The target, a bacterial DUF433 domain-containing protein: MAILDWSQCPAVESVPGRLGGAWVFRNTRMPVSAVFENLEAGASIEEIIEQFDITREQINAVLEFAARSLDPAHATKSSVDAHSV

The starting nanobody, numbered sequentially rather than by an antibody scheme: QVQLVESGGGLVQAGGSLKVSCAASGRASAIKIFAWFRQAPGKEREFVSGINRDGSTYYADSVKGRFTISRDNTKNTVSLQMDSLKPEDTAVYYCAASFGDYGLGDGYDAGFYWGQGTQVTVSS

Computed backbone of the complex, before any changes:
Amino acid sequence: MAILDWSQCPAVESVPGRLGGAWVFRNTRMPVSAVFENLEAGASIEEIIEQFDITREQINAVLEFAARSLDPAHATKSSVDAHSV
Amino acid sequence: QVQLVESGGGLVQAGGSLKVSCAASGRASAIKIFAWFRQAPGKEREFVSGINRDGSTYYADSVKGRFTISRDNTKNTVSLQMDSLKPEDTAVYYCAASFGDYGLGDGYDAGFYWGQGTQVTVSS
């Protein structure tokens, strides 16, 4: 997680001066980290949607982004990674 | 989910003391941060105090030395002992909780679970 470049995720944004520059879902004040923290605590996606002002599509977008970043077939997307092989 | 229920609010004379409490249910054992916020009429909600699971405490400057936060991790409760109360402490006090262990600065009202609030009124 700490090494992900969230600027490459279209569903999220970081706005200087807002929430200390935390990554939030675009057009919201909801931190992306809160989704992962709630999932770690055992909350379902349905519970997170009910509690917070975000959609299933928004949650799925960040989960898909994180998964692609870990998949070797998708993770070798940059020329820097290809240089290392 | 987490549900938070505040109690202990009321009317107290200036210079007096009051204790507010908050009971968490649901996934309460996973809560890393409890916090108290307050909102006076016509004002924005403001941070009052917070406590991490390890017992580390944080206080707004306006309440340091007068308020004491504590938590009981076995009962999943948090309390705020308020001493030397002033009329400017009059507000609705909200319990808040998070599964994360950060976020006690500006903009902390996102990603938290919230209680319904309890009224504290300090008469002069």

The site spanned target helices bearing Glu37, Asn38, Ala41, Glu47, Gln51 and Phe52, and loops bearing Leu19, Arg29, Pro31 and Gly42. The nanobody met it mainly through CDR3, with CDR1 and Gln1 near the target's Glu47 and Ala41. All structures and outcomes here were computed, not measured. Each step edited the parent, meaning the best design up to that point.

## Step 1: Positions 30 and 108–110

The edits were alanine 30 to tyrosine, tyrosine 108 to phenylalanine, aspartate 109 to proline and alanine 110 to glycine. Ala30 had rested on target Ala41, and Ala110 on Arg29 and Pro31. Asp109 had grazed Arg29, while Tyr108 had no steady partner.

The variant ranked level with the parent, which was retained. Phe108 and Gly110 formed backbone hydrogen bonds to target Arg29, and Asp106 bonded to the backbone of target Leu19. These gains may have been offset by the loss of Ala110's packing.

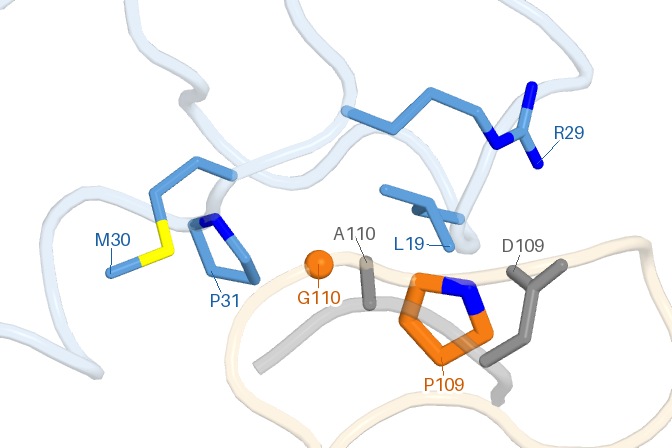
Alanine 110 to glycine and aspartate 109 to proline, with old side chains gray, new ones orange, and target Leu19, Arg29, Met30 and Pro31 blue. Throughout, dashed lines are the polar contacts of just the one model drawn; the text follows the consensus of the predictions, so the two can differ.

## Step 2: Positions 32 and 112

This step changed lysine 32 to tyrosine and phenylalanine 112 to tryptophan. Lys32 had made no lasting contact, and Phe112 had brushed target Gln51 and Phe52.

The pair was predicted to diminish binding, and no reliable complex emerged. Tryptophan may have been too large there, though its effect was not isolated.

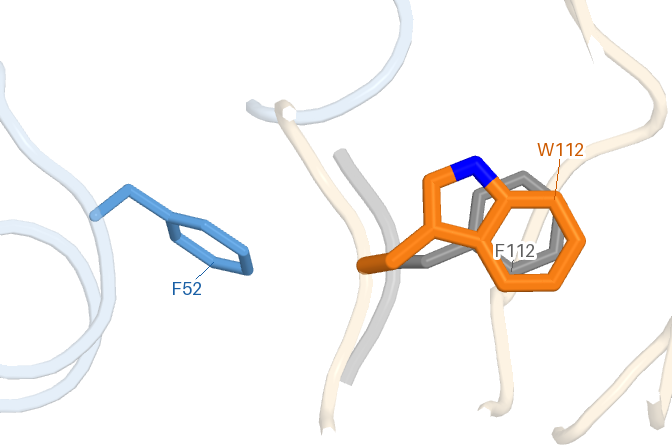
Phenylalanine 112 to tryptophan, beside target Phe52.

## Step 3: Positions 27, 107, 109 and 111

The edits were arginine 27 to histidine, glycine 107 to tryptophan, aspartate 109 to lysine and glycine 111 to arginine. Arg27 had formed a salt bridge with target Glu47 and a hydrogen bond to Gly42's backbone. The other three had lightly touched the region around target Arg29 and Pro31.

This variant ranked far worse and could not be placed with confidence. Histidine is shorter than arginine and mostly neutral, so it probably could not keep the bridge. The new positive charges may also have repelled target Arg29.

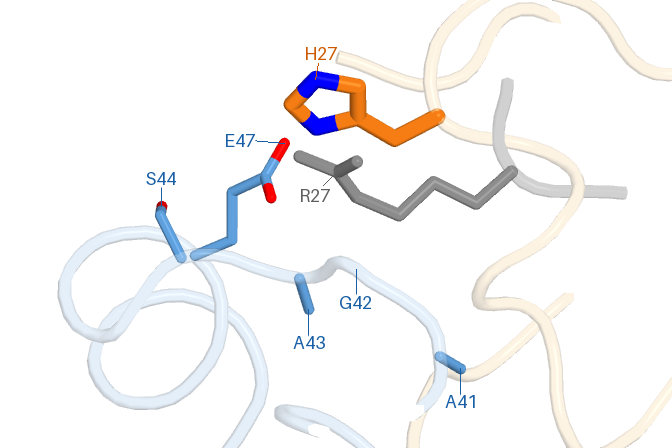
Arginine 27 to histidine, near target Ala41, Gly42 and Glu47.

## Step 4: Positions 110 and 111

Here the edits were alanine 110 to arginine and glycine 111 to aspartate. Ala110 had lain against target Arg29 and Pro31, while Gly111 had skimmed Met30, Pro31, Ala34 and Phe52.

The result was expected to be a weaker binder, and its placement was uncertain. Two charged side chains plausibly fitted poorly where small residues had faced a partly nonpolar surface.

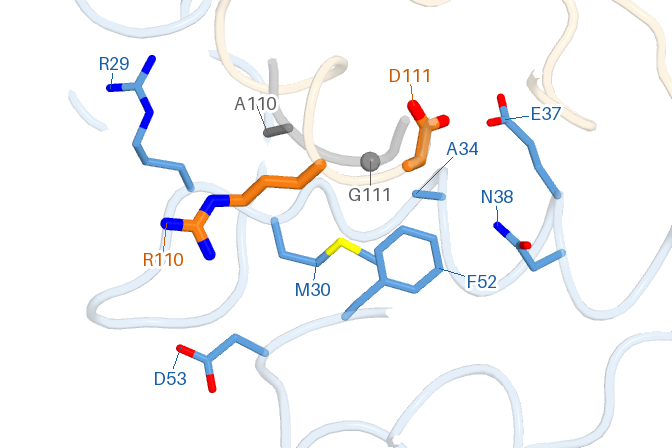
Alanine 110 to arginine and glycine 111 to aspartate, near target Arg29, Met30, Ala34 and Phe52.

## Step 5: Position 100

The only edit was glycine 100 to lysine, at a CDR3 position that had grazed target Glu37.

It was predicted to diminish binding sharply, leaving no dependable pose. Despite the opposite charge nearby, the loop probably needed glycine's small size or backbone freedom.

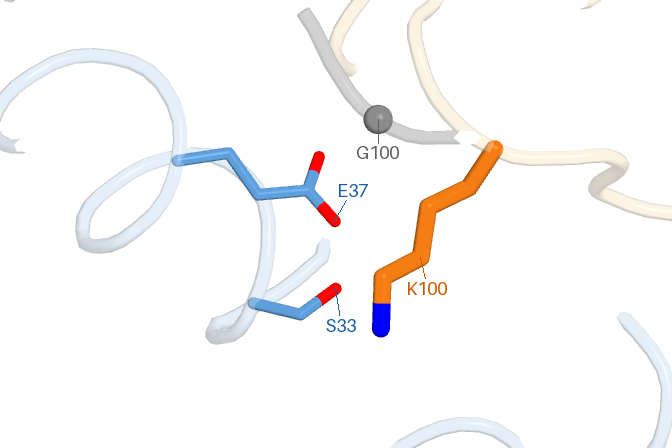
Glycine 100 to lysine, near target Ser33 and Glu37.

## Step 6: Positions 27 and 113

This step combined arginine 27 to glutamine with tyrosine 113 to arginine. Arg27 had paired with target Glu47, and Tyr113 had hydrogen-bonded to Asn38 while lying against Gln51 and Phe52.

The combination ranked far worse, with no trustworthy arrangement. Glutamine cannot form a salt bridge and arginine lacks an aromatic ring, so either loss could have been responsible.

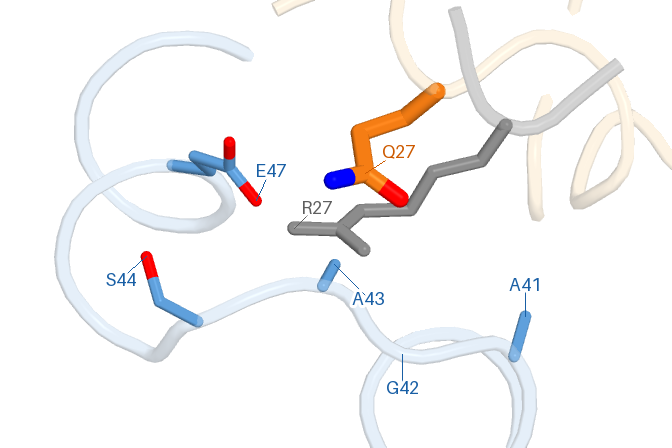
Arginine 27 to glutamine, near target Gly42, Ala43 and Glu47.

## Step 7: Position 103

The edit was glycine 103 to asparagine, at a CDR3 position with no steady target contact.

It was predicted to boost binding, and the variant became the parent. Asn103 also stayed clear of the target, and Ala110 lost its packing on target Arg29, so contacts did not explain the gain. Asparagine may have steadied the loop.

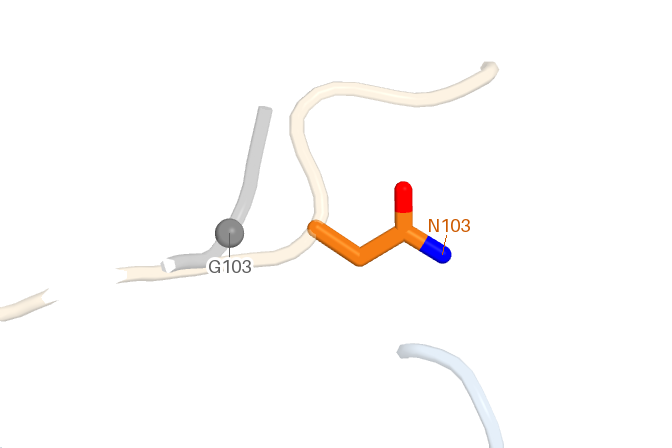
Glycine 103 to asparagine, with no target residue close enough to draw.

## Step 8: Positions 102 and 112

Next came tyrosine 102 to histidine and phenylalanine 112 to leucine. Tyr102 had leaned on target Glu37, and Phe112 had just reached Gln51 and Phe52.

The variant was expected to be a much stronger binder, so both edits were carried forward. His102 had no steady contact, Leu112 still only brushed its neighbors, and Ala110 regained target Arg29. The smaller side chains may have let CDR3 settle better, but these contacts hardly accounted for so large a change.

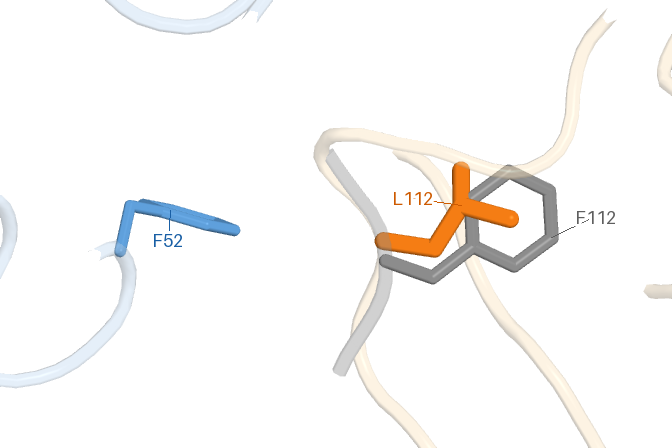
Phenylalanine 112 to leucine, beside target Phe52.

## Step 9: Positions 34, 54, 99 and 110

The edits were phenylalanine 34 to methionine, aspartate 54 to glutamate, phenylalanine 99 to tyrosine and alanine 110 to glycine. The first two had no stable target contacts. Phe99 had covered target Glu37, Asn38 and Ala41, and Ala110 had met Leu19, Arg29 and Pro31.

This design ranked better and replaced the parent. Tyr99 kept the same partners, Gly110 touched more lightly, and Met34 and Glu54 remained off the interface. His102 now hydrogen-bonded to target Glu37, a plausible source of the gain that could not be assigned to one edit.

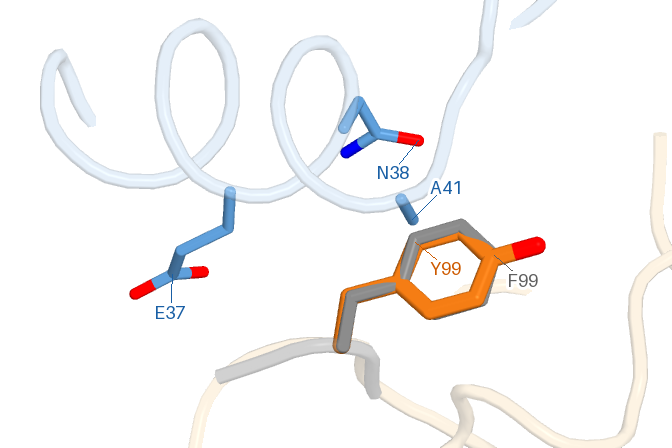
Phenylalanine 99 to tyrosine, against target Glu37, Asn38 and Ala41.

## Step 10: Positions 98 and 110

This step made two edits, serine 98 to leucine and glycine 110 to leucine. Ser98 had skimmed target Glu37, and Gly110 had skimmed Leu19, Arg29 and Pro31.

Predicted binding fell steeply, and the model found no convincing fit. Branched side chains probably crowded one or both positions.

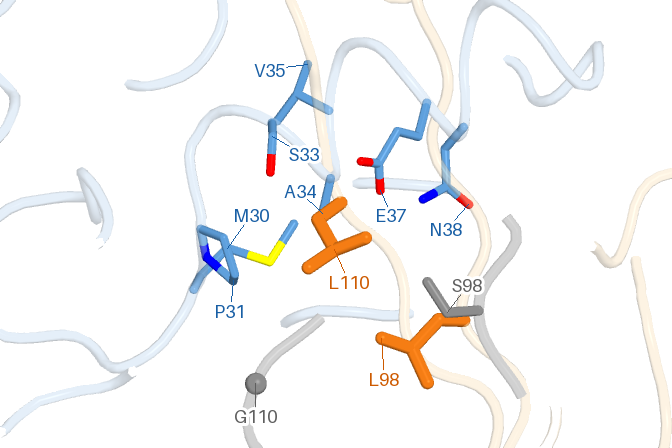
Glycine 110 to leucine and serine 98 to leucine, overlaid on the parent's pose near target Pro31, Ala34 and Glu37.

## Step 11: Positions 102, 106, 108 and 113

The edits were histidine 102 to tyrosine, aspartate 106 to glutamate, tyrosine 108 to tryptophan and tyrosine 113 to asparagine. His102 had bonded to target Glu37, and Asp106 had grazed Gly20. Tyr108 had by now settled on target Leu19 and Pro31, while Tyr113 still engaged Asn38, Gln51 and Phe52.

The variant ranked far worse. Tyr102 added a hydrogen bond to target Ser33 and Trp108 reached Ala22, but Glu106 lost touch and Asn113 barely met its partners. Losing Tyr113's ring and hydrogen bond may have outweighed the additions.

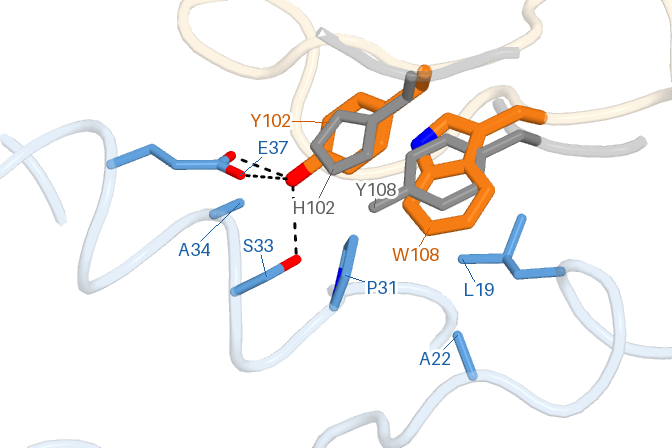
Tyrosine 108 to tryptophan and histidine 102 to tyrosine, near target Leu19, Ala22, Pro31, Ser33 and Glu37.

## Step 12: Positions 110 and 113

Here glycine 110 to aspartate accompanied tyrosine 113 to glutamate. Gly110 had lightly touched target Leu19, Arg29 and Pro31, and Tyr113 had spanned Asn38, Gln51 and Phe52.

A much weaker binder was expected, and its pose was unresolved. Carboxylates are costly to bury, and glutamate probably could not replace a ring against target Phe52.

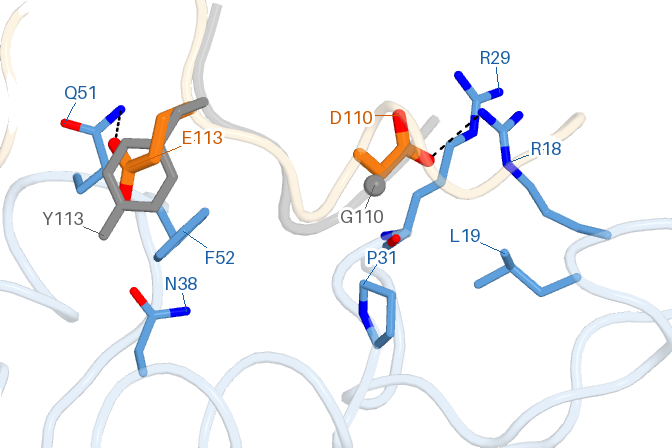
Tyrosine 113 to glutamate and glycine 110 to aspartate, near target Arg29, Pro31, Asn38 and Phe52.

## Step 13: Position 98

The single edit was serine 98 to histidine, where the serine had just reached target Glu37.

It was predicted to diminish binding. His98 only brushed target Ala34 and Glu37, suggesting that it added bulk without a useful interaction.

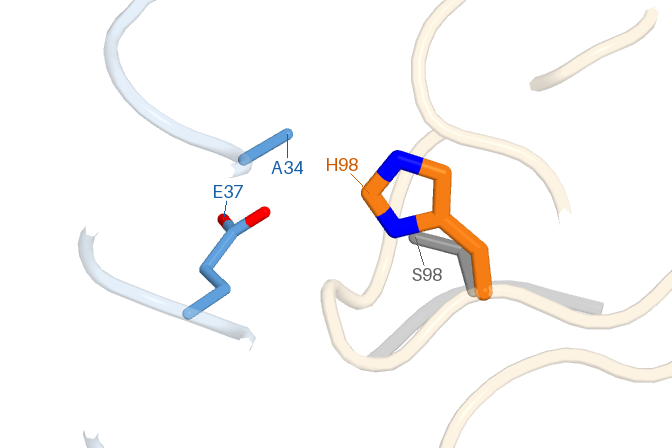
Serine 98 to histidine, near target Ala34 and Glu37.

## Step 14: Positions 27, 106, 108 and 113

The edits were arginine 27 to tryptophan, aspartate 106 to leucine, tyrosine 108 to methionine and tyrosine 113 to tryptophan. Arg27 had bridged to target Glu47, and Asp106 had grazed Gly20. Tyr108 had covered target Leu19 and Pro31, and Tyr113 had engaged Asn38, Gln51 and Phe52.

This set ranked far worse and yielded no reliable complex. Hydrophobic surface apparently could not replace the lost charge and hydroxyl groups, though the cause was not isolated.

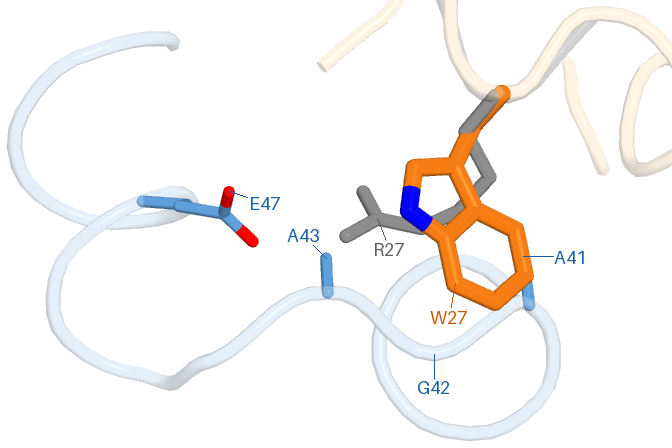
Arginine 27 to tryptophan, overlaid on the parent's pose near target Ala41, Gly42, Ala43 and Glu47.

## Step 15: Positions 99 and 112

This step paired tyrosine 99 to phenylalanine with leucine 112 to alanine. Tyr99 had rested on target Glu37, Asn38 and Ala41, while Leu112 had brushed Gln51 and Phe52.

The edits were predicted to diminish binding greatly. Both positions kept their partners, but His102 lost its hold on target Glu37. Tyr99's hydroxyl or Leu112's bulk may have helped position the loop for that bond.

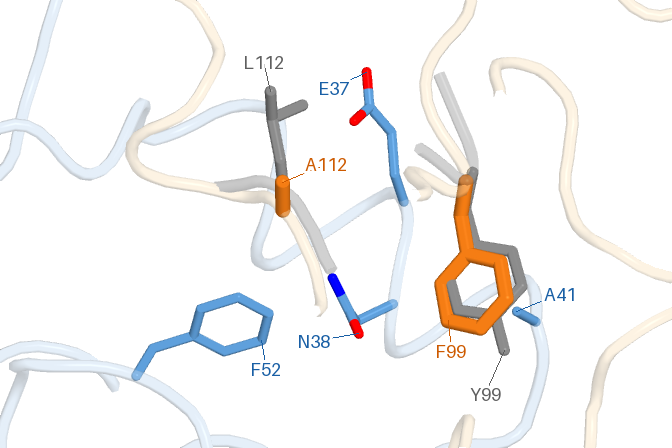
Tyrosine 99 to phenylalanine and leucine 112 to alanine, near target Glu37, Asn38, Ala41 and Phe52.

## Step 16: Positions 58, 102, 107 and 112

The edits were tyrosine 58 to asparagine, histidine 102 to tyrosine, glycine 107 to aspartate and leucine 112 to phenylalanine. Tyr58 had no steady partner. His102 had bonded to target Glu37, Gly107's backbone had bonded to Arg29, and Leu112 had grazed Gln51 and Phe52.

The variant was expected to be a far weaker binder. Tyr102 kept the Glu37 bond and Asp107 added bonds to the backbone of target Leu19 and Gly20, while Ala30 left target Ala41. Contacts explained little, but undoing both edits from step 8 may have mattered.

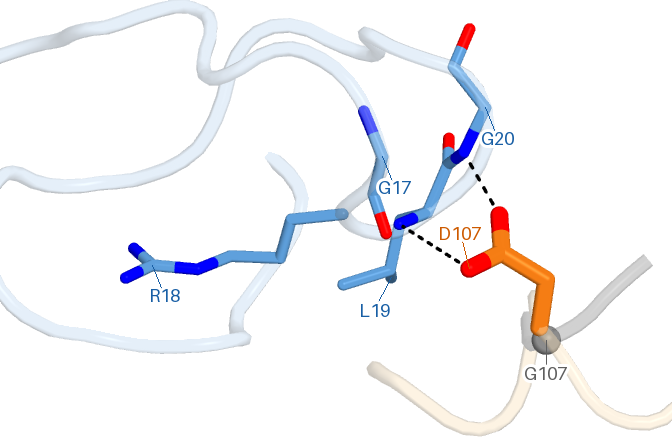
Glycine 107 to aspartate, near target Gly17, Arg18, Leu19 and Gly20.

## The final design

The best design came from step 9 and ranked far better than the start, with a confidently modeled interface. It carried Met34, Glu54, Tyr99, His102, Asn103, Gly110 and Leu112.

Its sequence: QVQLVESGGGLVQAGGSLKVSCAASGRASAIKIMAWFRQAPGKEREFVSGINREGSTYYADSVKGRFTISRDNTKNTVSLQMDSLKPEDTAVYYCAASYGDHNLGDGYDGGLYWGQGTQVTVSS

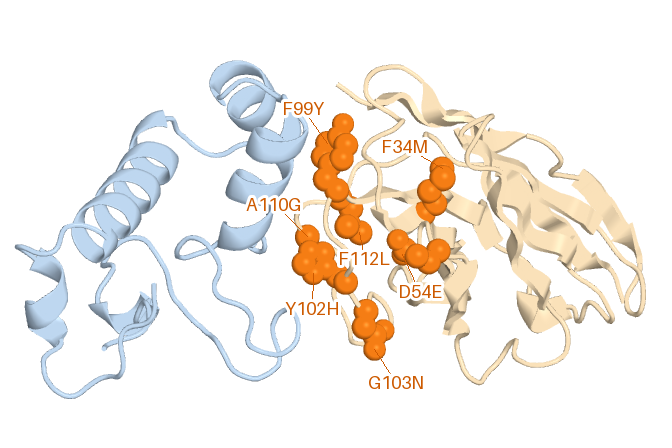
The final complex, with the target pale blue, the nanobody pale orange and the side chains that differ from the start as orange spheres.

## What the target wanted

The predictions favored a long, positive Arg27 reaching target Glu47 and Gly42, and a Tyr113 offering a hydrogen bond to Asn38 and a ring to Gln51 and Phe52. Every variant replacing either ranked far worse, although always alongside other edits.

In the favored design, aromatic Tyr99 covered target Glu37, Asn38 and Ala41, and His102 bonded to Glu37. Tyr108 lay on target Leu19 and Pro31, while Asp109's negative charge and Gly107's backbone held Arg29. Away from direct contact, asparagine was preferred to glycine at 103, and a medium-sized leucine at 112 accompanied the largest gain.

The predictions favored keeping nanobody positions 98, 100, 110 and 111 small and avoiding bulk or charge there. They gave no reliable reward for extra contacts alone, since several variants gained hydrogen bonds without ranking better.